Biochemist: Which surface of the target does this antibody Fv cover? The target is a haemolysin-type calcium binding-related domain-containing protein from a Pseudomonadota bacterium, possibly just one domain of it.

Target: MSCCIPNKILQLVERNLPLSVGWRSIDQVFFDATVDPAGITVTMTGSDLVISYGTSDQLTIENWTDADYRIEQFHFAWDSSTLTDFQMDGLIAP

Starting design: VH: EVQLVESGGGLVKPGGSLKLSCAASGFTYDYPFESWVRQTPEKRLEWVAMIHLLNGATYYPDSVKGRFTISRDNAKNTLYLQMSSLRSEDTAMYYCARDYKFNAFHYWGQGTLVTVSA VL: DIQMTQSPASQSASLGESVTITCLASQTITKFLAWYQQKPGKSPQLLIYAATKLADGVPSRFSGSGSGTKFSFKISSLQAEDFVSYYCQQGNSVPLTFGGGTKLEIK

Backbone model:
Amino acid sequence: MSCCIPNKILQLVERNLPLSVGWRSIDQVFFDATVDPAGITVTMTGSDLVISYGTSDQLTIENWTDADYRIEQFHFAWDSSTLTDFQMDGLIAP
Amino acid sequence: EVQLVESGGGLVKPGGSLKLSCAASGFTYDYPFESWVRQTPEKRLEWVAMIHLLNGATYYPDSVKGRFTISRDNAKNTLYLQMSSLRSEDTAMYYCARDYKFNAFHYWGQGTLVTVSA
Amino acid sequence: DIQMTQSPASQSASLGESVTITCLASQTITKFLAWYQQKPGKSPQLLIYAATKLADGVPSRFSGSGSGTKFSFKISSLQAEDFVSYYCQQGNSVPLTFGGGTKLEIK
Repeated sequence: MSCCIPNKILQLVERNLPLSVGWRSIDQVFFDATVDPAGITVTMTGSDLVISYGTSDQLTIENWTDADYRIEQFHFAWDSSTLTDFQMDGLIAP
Repeated sequence: EVQLVESGGGLVKPGGSLKLSCAASGFTYDYPFESWVRQTPEKRLEWVAMIHLLNGATYYPDSVKGRFTISRDNAKNTLYLQMSSLRSEDTAMYYCARDYKFNAFHYWGQGTLVTVSA
Repeated sequence: DIQMTQSPASQSASLGESVTITCLASQTITKFLAWYQQKPGKSPQLLIYAATKLADGVPSRFSGSGSGTKFSFKISSLQAEDFVSYYCQQGNSVPLTFGGGTKLEIK
């Protein structure tokens, strides 16, 4: 299991922000070929988005309700597709 | 019972303005978007505005960007569409709609007619 | 922008027949595809979402298939009330776009 990268995730890409911004966040996630975008589940816990993408594989994106903290692109090596933050909103289950 | 009810349509001259309302009731969950969708006299369906219910982000197609403004009063459960610089091609039945799974429009109001004519 | 090309624009059929309507997306929309029925004078009503899933209360004679760019909608054993208009819609990306519609007419 990678030290700084969650299981089945190849890469987390930081947002390219001006140096005057005092903080940095993730804007892209790259899932490996074992993650089928049709098989993920997406829920909200408070203001946070929770993506379940495997039996015990889960990504929590804090402050999803704040546009500055959203991850904009989720890439899937499974089929070379990309889900956007807009599509993720459409997948949120109650 | 889930219900969406549009109002505010009417006849307006080119260059004019009009504000549409959509009252929502009966929803037990806040799902992420509410939209305005119009149907032209030629029966084409066109999405024209959307607002994210949780963060307030707004989305428009290029055909109305800068002329239409979507907003929501969450305390009144009411969606608005402020239309300005209206053109004859904006003549349509305007529906409010609520999306759910896969950004499909699961719930629709009855529509309100907007006619833009000289 | 994603263009949805719906065909045919009109179709004649008899009671009890089956018909198939097609939508082609100009880019992949994965399974973010919906099908709507619209009766004259009424708002559209959702029949199918996620390309294949029936909305609540929709009769099983309606079905959808496809993923990616090519999608089909089928009505089996046509009933009198089915001779109305149908639209596809992609929910993959903004701007959300609809197909041009198909009017189904009784022979």

Structural biologist: Mainly a helical stretch near the C-terminus, where the target presents hydrophobic Phe86 and Leu91 alongside Gln87, Asp89 and Gly90. Numbering runs sequentially along each chain. All structures and outcomes here are inferred from a model's scoring of the predicted interface, not measured.

Biochemist: What happens with heavy Pro32Val and light Phe32Trp? The proline rests on target Asp89, the phenylalanine on target Gln87 and Leu91.

Structural biologist: A predicted gain, so both edits carry forward. Those contacts persist, while the valine adds target Ile92 and the tryptophan adds Gly90. Broader packing probably helps, though either edit could be responsible.

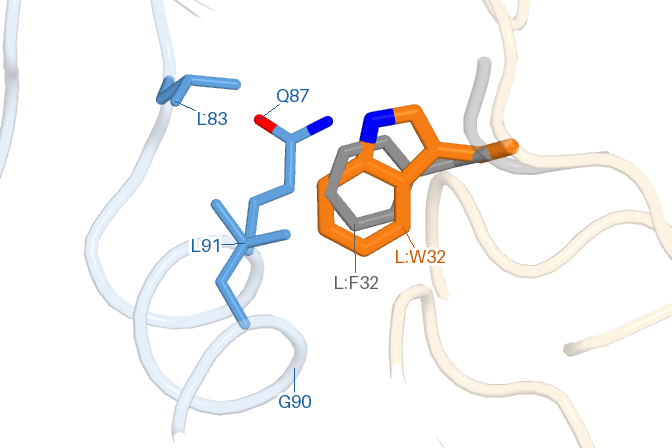
Light Phe32Trp beside target Gln87, Gly90 and Leu91, with the old side chain gray, the new one orange and target residues blue. These views use one predicted model apiece and draw its polar contacts as dashes; a bond that most other predictions lack is treated as absent in the text.

Biochemist: How about heavy Phe102Tyr with light Gly91Tyr and Asn92Ser?

Structural biologist: Heavy Phe102 lies against target Leu91 and shares a backbone hydrogen bond with Gly90. Light Gly91 grazes target Phe86, and light Asn92 hydrogen-bonds to target Gln87. This candidate is far inferior by the score and is dropped. It cannot be placed reliably on the target. Tyrosine in place of glycine might crowd the interface, but that edit isn't isolated.

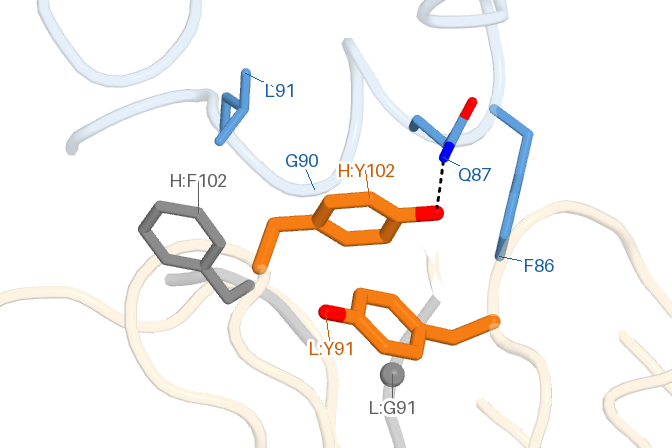
Heavy Phe102Tyr and light Gly91Tyr with target Phe86, Gln87, Gly90 and Leu91.

Biochemist: And heavy Tyr59Arg and Tyr100Arg, plus light Ser93Asp?

Structural biologist: Heavy Tyr59 leans on target Phe86, while heavy Tyr100 and light Ser93 only brush target Gly90 and Phe86, respectively. The set is predicted to be harmful and isn't kept. Heavy Arg59 has no consistent contact, and the other two remain marginal, so lost aromatic packing is a plausible cause.

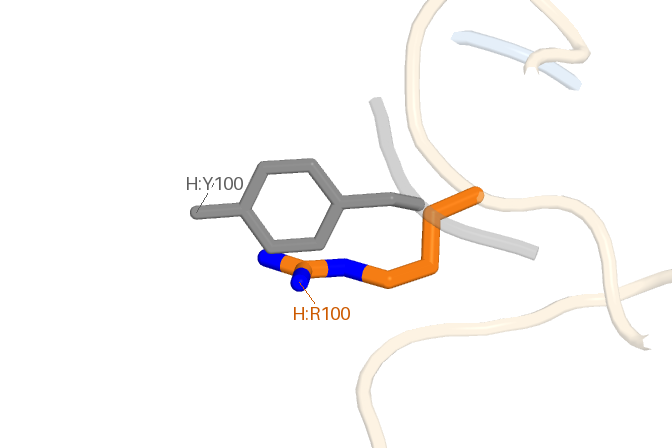
A close-up of heavy Tyr100Arg.

Biochemist: What of heavy Tyr29Phe and Lys101Leu with light Asn92Ser?

Structural biologist: Heavy Tyr29 has no stable contact at this stage, heavy Lys101 skims target Gly90 and Ala93, and light Asn92 bonds to target Gln87. The edits are predicted to be beneficial, giving a new best design so far. Heavy Leu101 settles against target Leu91 and Ala93, light Ser92 preserves the hydrogen bonding, and heavy Phe29 stays unengaged. The added hydrophobic packing may explain it, even though heavy Val32 leaves target Asp89.

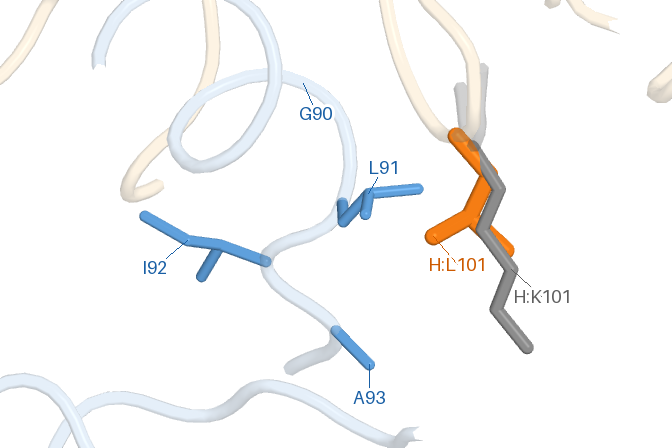
Heavy Lys101Leu with target Gly90, Leu91, Ile92 and Ala93.

Biochemist: Heavy His52 touches target Asp89 and hydrogen-bonds to it. What does heavy His52Tyr do?

Structural biologist: It is predicted to weaken binding greatly, so histidine stays. No dependable arrangement emerges. The longer tyrosine probably cannot offer the carboxylate a hydrogen bond from the same space.

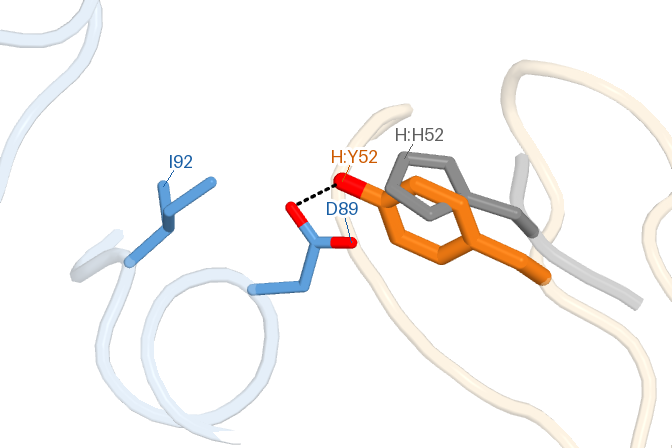
Heavy His52Tyr with target Asp89 and Ile92.

Biochemist: Take heavy Phe33Val and Leu101Ala, with light Leu96Phe.

Structural biologist: Heavy Phe33 covers target Phe86 and Asp89, heavy Leu101 meets target Leu91 and Ala93, and light Leu96 just reaches target Phe86. The result is a large predicted loss, and none is retained. The modelled placement is uncertain. Shrinking two packing residues could leave gaps, or the added ring could clash.

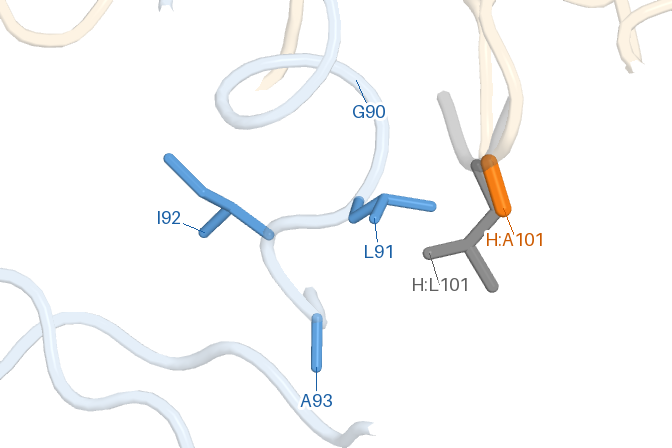
Heavy Leu101Ala beside target Leu91 and Ala93.

Biochemist: What about heavy Phe33Leu with light Ser92Lys and Ser93Arg?

Structural biologist: Heavy Phe33 still sits over target Phe86 and Asp89; light Ser92 bonds to target Gln87, and light Ser93 grazes target Phe86. This is predicted to be strongly deleterious and is set aside. Without a trustworthy structure, the missing ring and the bulky positive side chains are all suspects.

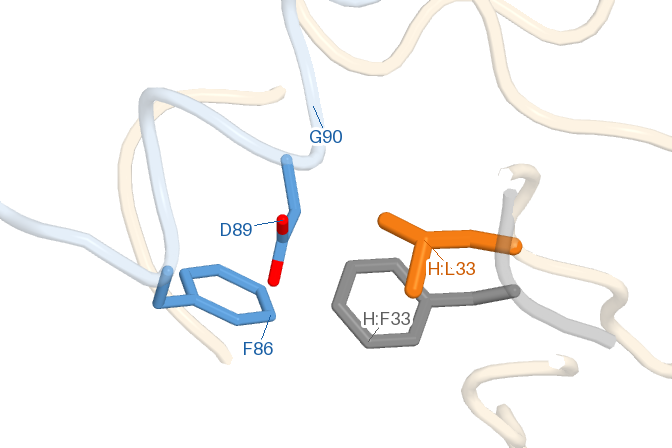
Heavy Phe33Leu with target Phe86, Asp89 and Gly90.

Biochemist: And heavy Tyr59Thr alone, where the tyrosine contacts target Phe86?

Structural biologist: It is inferior by the score, so tyrosine remains. Like arginine earlier, threonine makes no lasting contact, which suggests that the ring's reach is useful here.

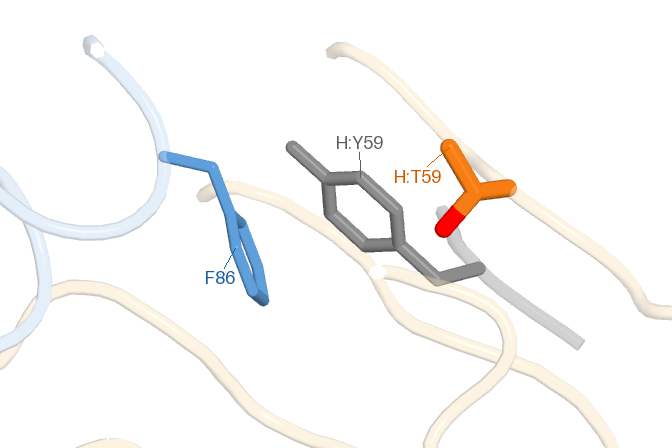
Heavy Tyr59Thr with target Phe86.

Biochemist: Light Val94 also adjoins target Phe86. How does light Val94Tyr fare?

Structural biologist: It is predicted to be very harmful, and valine is kept. The tyrosine still meets target Phe86, and light Leu96 joins it, but heavy Tyr59 loses its contact. The extra bulk seems to disturb the fit around that ring.

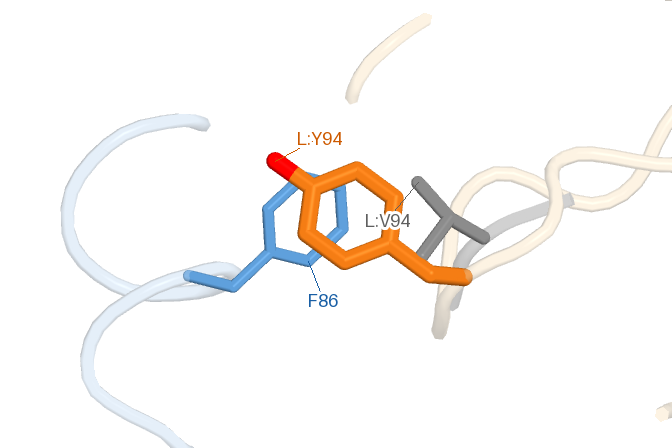
Light Val94Tyr with target Phe86.

Biochemist: What follows from heavy Tyr31Phe, Val32Ala and Leu101Val?

Structural biologist: Heavy Tyr31 rests on target Ile92, which heavy Val32 only brushes, and heavy Leu101 spans target Leu91 and Ala93. A large predicted loss rules this candidate out. The phenylalanine adds target Met44, but the alanine is disengaged and the valine retains only target Ala93. Reduced packing may be the cause, though the lost hydroxyl could matter too.

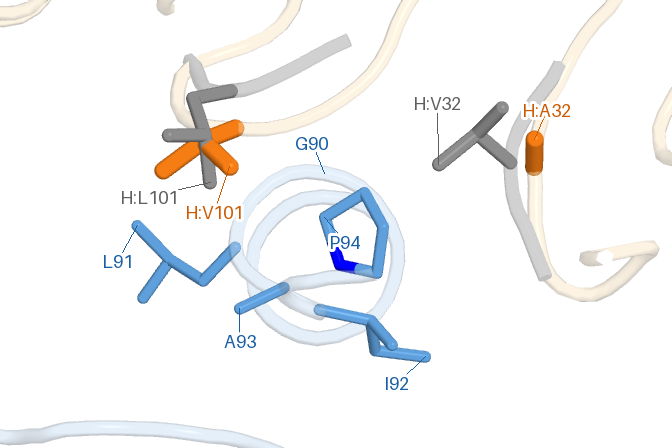
Heavy Leu101Val and Val32Ala with target Leu91, Ile92 and Ala93.

Biochemist: How about heavy Phe33Tyr, Tyr100Gly and Phe102Tyr?

Structural biologist: Beforehand, heavy Phe33 covers target Phe86 and Asp89, heavy Tyr100 now touches target Pro94, and heavy Phe102 holds target Gly90 and Leu91. Together the edits are predicted to strengthen binding, and all enter the best design so far. Heavy Tyr33 keeps the packing and adds a hydrogen bond to target Asp89, heavy Tyr102 preserves its position's contacts, and heavy Gly100 hardly meets the target.

Around target Phe86, heavy Asn103 gains a bond to the backbone and light Leu96 gains packing. Meanwhile heavy His52, Tyr59 and Leu101 lose packing against target Asp89, Phe86 and Ala93, respectively. A hydroxyl suited to the carboxylate is an appealing explanation, but no edit can take sole credit.

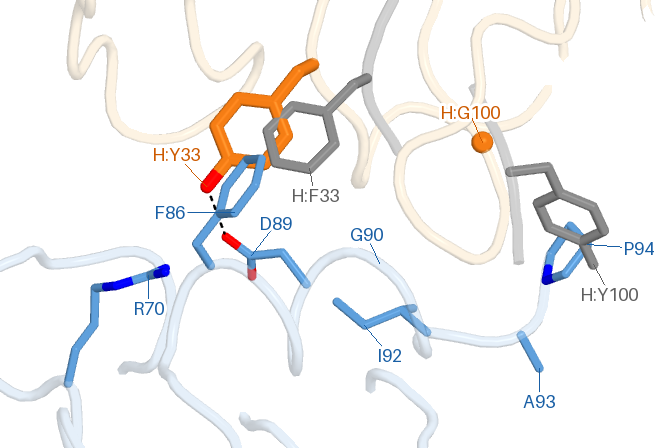
Heavy Phe33Tyr and Tyr100Gly with target Phe86, Asp89, Gly90 and Pro94.

Biochemist: Heavy Tyr102 has that backbone bond to target Gly90 and lies on target Leu91. What does heavy Tyr102Asn do?

Structural biologist: By the score it is far inferior, so tyrosine stays. The backbone bond survives but the packing disappears, implying that the ring's cover of target Leu91 matters in itself.

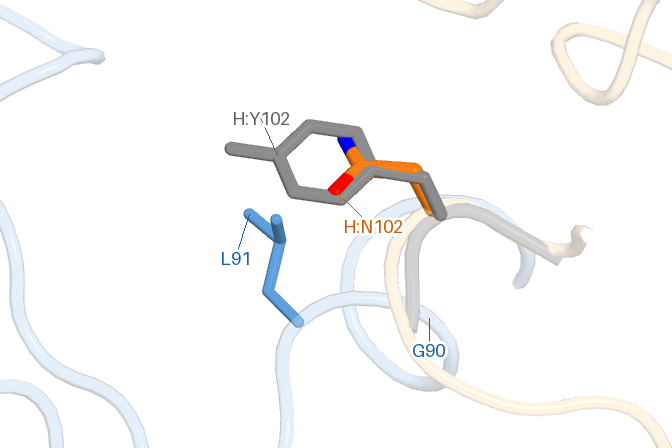
Heavy Tyr102Asn with target Gly90 and Leu91.

Biochemist: And heavy Tyr33Lys with light Trp32Ser and Val94Tyr?

Structural biologist: Heavy Tyr33 engages target Phe86 and Asp89, light Trp32 spans target Gln87, Gly90 and Leu91, and light Val94 meets target Phe86. The combination is predicted to be highly deleterious and is discarded. Its contacts cannot be assigned confidently. Removing two interface rings probably hurts, and light Val94Tyr is already unfavorable alone.

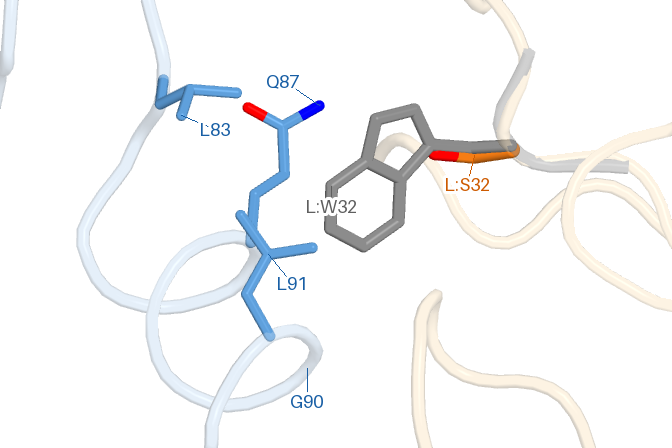
Light Trp32Ser, laid onto the earlier design's pose, with target Leu83, Gln87, Gly90 and Leu91.

Biochemist: Light Gly91 only skims target Phe86. What about light Gly91Thr?

Structural biologist: That is predicted to be helpful and carries forward. Threonine's contact is just as faint, so it doesn't explain the gain. Elsewhere, heavy Asn55 reaches target Ala67 and heavy Asn103 bonds to the target Gly90 backbone. Heavy Leu101, light Trp32 and light Val94 give up target Leu91, Gly90 and Phe86, respectively. Perhaps the loops settle differently.

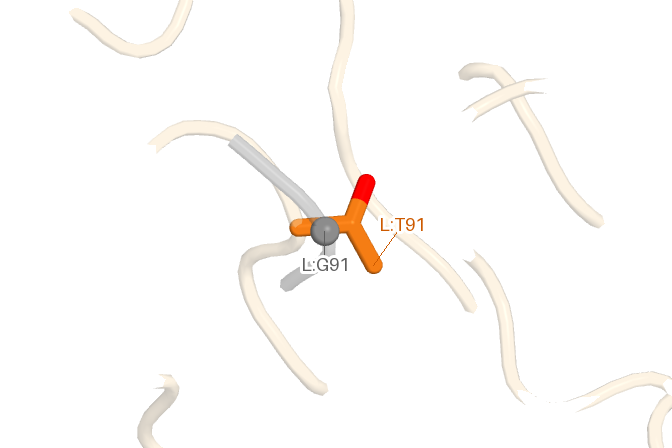
A close-up of light Gly91Thr.

Biochemist: What of heavy Asp99Phe with light Thr91Leu? Both old residues scarcely reach target Phe86.

Structural biologist: The pair brings a large predicted loss and isn't adopted. Heavy Phe99 presses against target Phe86, and heavy Leu101 reaches target Pro94. Light Leu91 and Ser92 make backbone bonds to target Gln87, but the serine's earlier bond there goes, as does heavy Asn103's to target Gly90. The added bulk may distort the polar contacts.

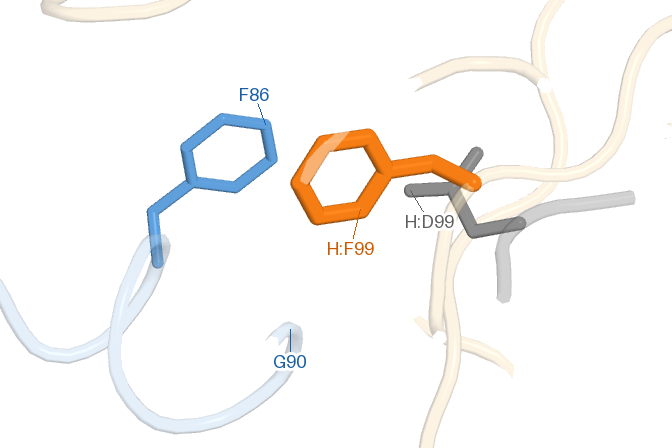
Heavy Asp99Phe with target Phe86 and Gly90.

Biochemist: Which design is best overall?

Structural biologist: The one carrying heavy Tyr29Phe, Pro32Val, Phe33Tyr, Tyr100Gly, Lys101Leu and Phe102Tyr, with light Phe32Trp, Gly91Thr and Asn92Ser. It is far superior to the start by the score, and its interface is predicted with confidence.

Its sequence: VH: EVQLVESGGGLVKPGGSLKLSCAASGFTFDYVYESWVRQTPEKRLEWVAMIHLLNGATYYPDSVKGRFTISRDNAKNTLYLQMSSLRSEDTAMYYCARDGLYNAFHYWGQGTLVTVSA VL: DIQMTQSPASQSASLGESVTITCLASQTITKWLAWYQQKPGKSPQLLIYAATKLADGVPSRFSGSGSGTKFSFKISSLQAEDFVSYYCQQTSSVPLTFGGGTKLEIK

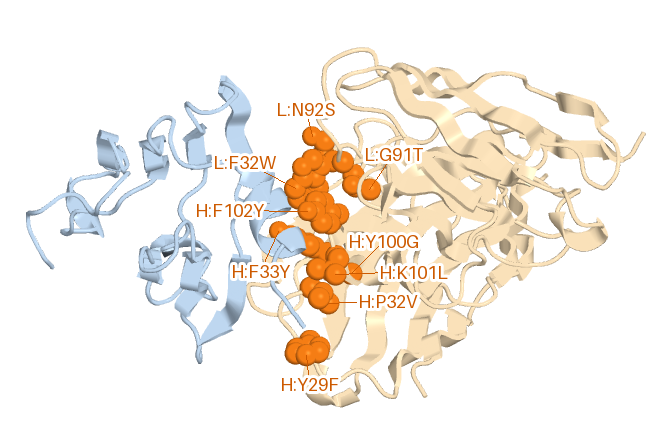
The whole final complex, with the target pale blue, the binder pale orange and side chains that differ from the start as orange spheres.

Biochemist: So what does this target want from a binder?

Structural biologist: The predictions favor snug packing around target Phe86, supplied by heavy Tyr33, Met50 and Asn103 and light Leu96. For target Asp89 they favor the hydrogen-bond donors heavy His52 and Tyr33, and for target Leu91, aromatic cover from heavy Tyr102 and light Trp32. Small polar side chains complete the fit: light Ser92 bonds to target Gln87, and heavy Asn103 to the target backbone. At light 91, threonine is preferred to glycine.

They disfavor tyrosine at heavy 52 or light 94, and small polar replacements for the rings at heavy 59 and 102. Less certainly, since these come only in combinations, they argue against a nonaromatic heavy 33, a smaller heavy 101, and bulky residues at heavy 99 or light 91.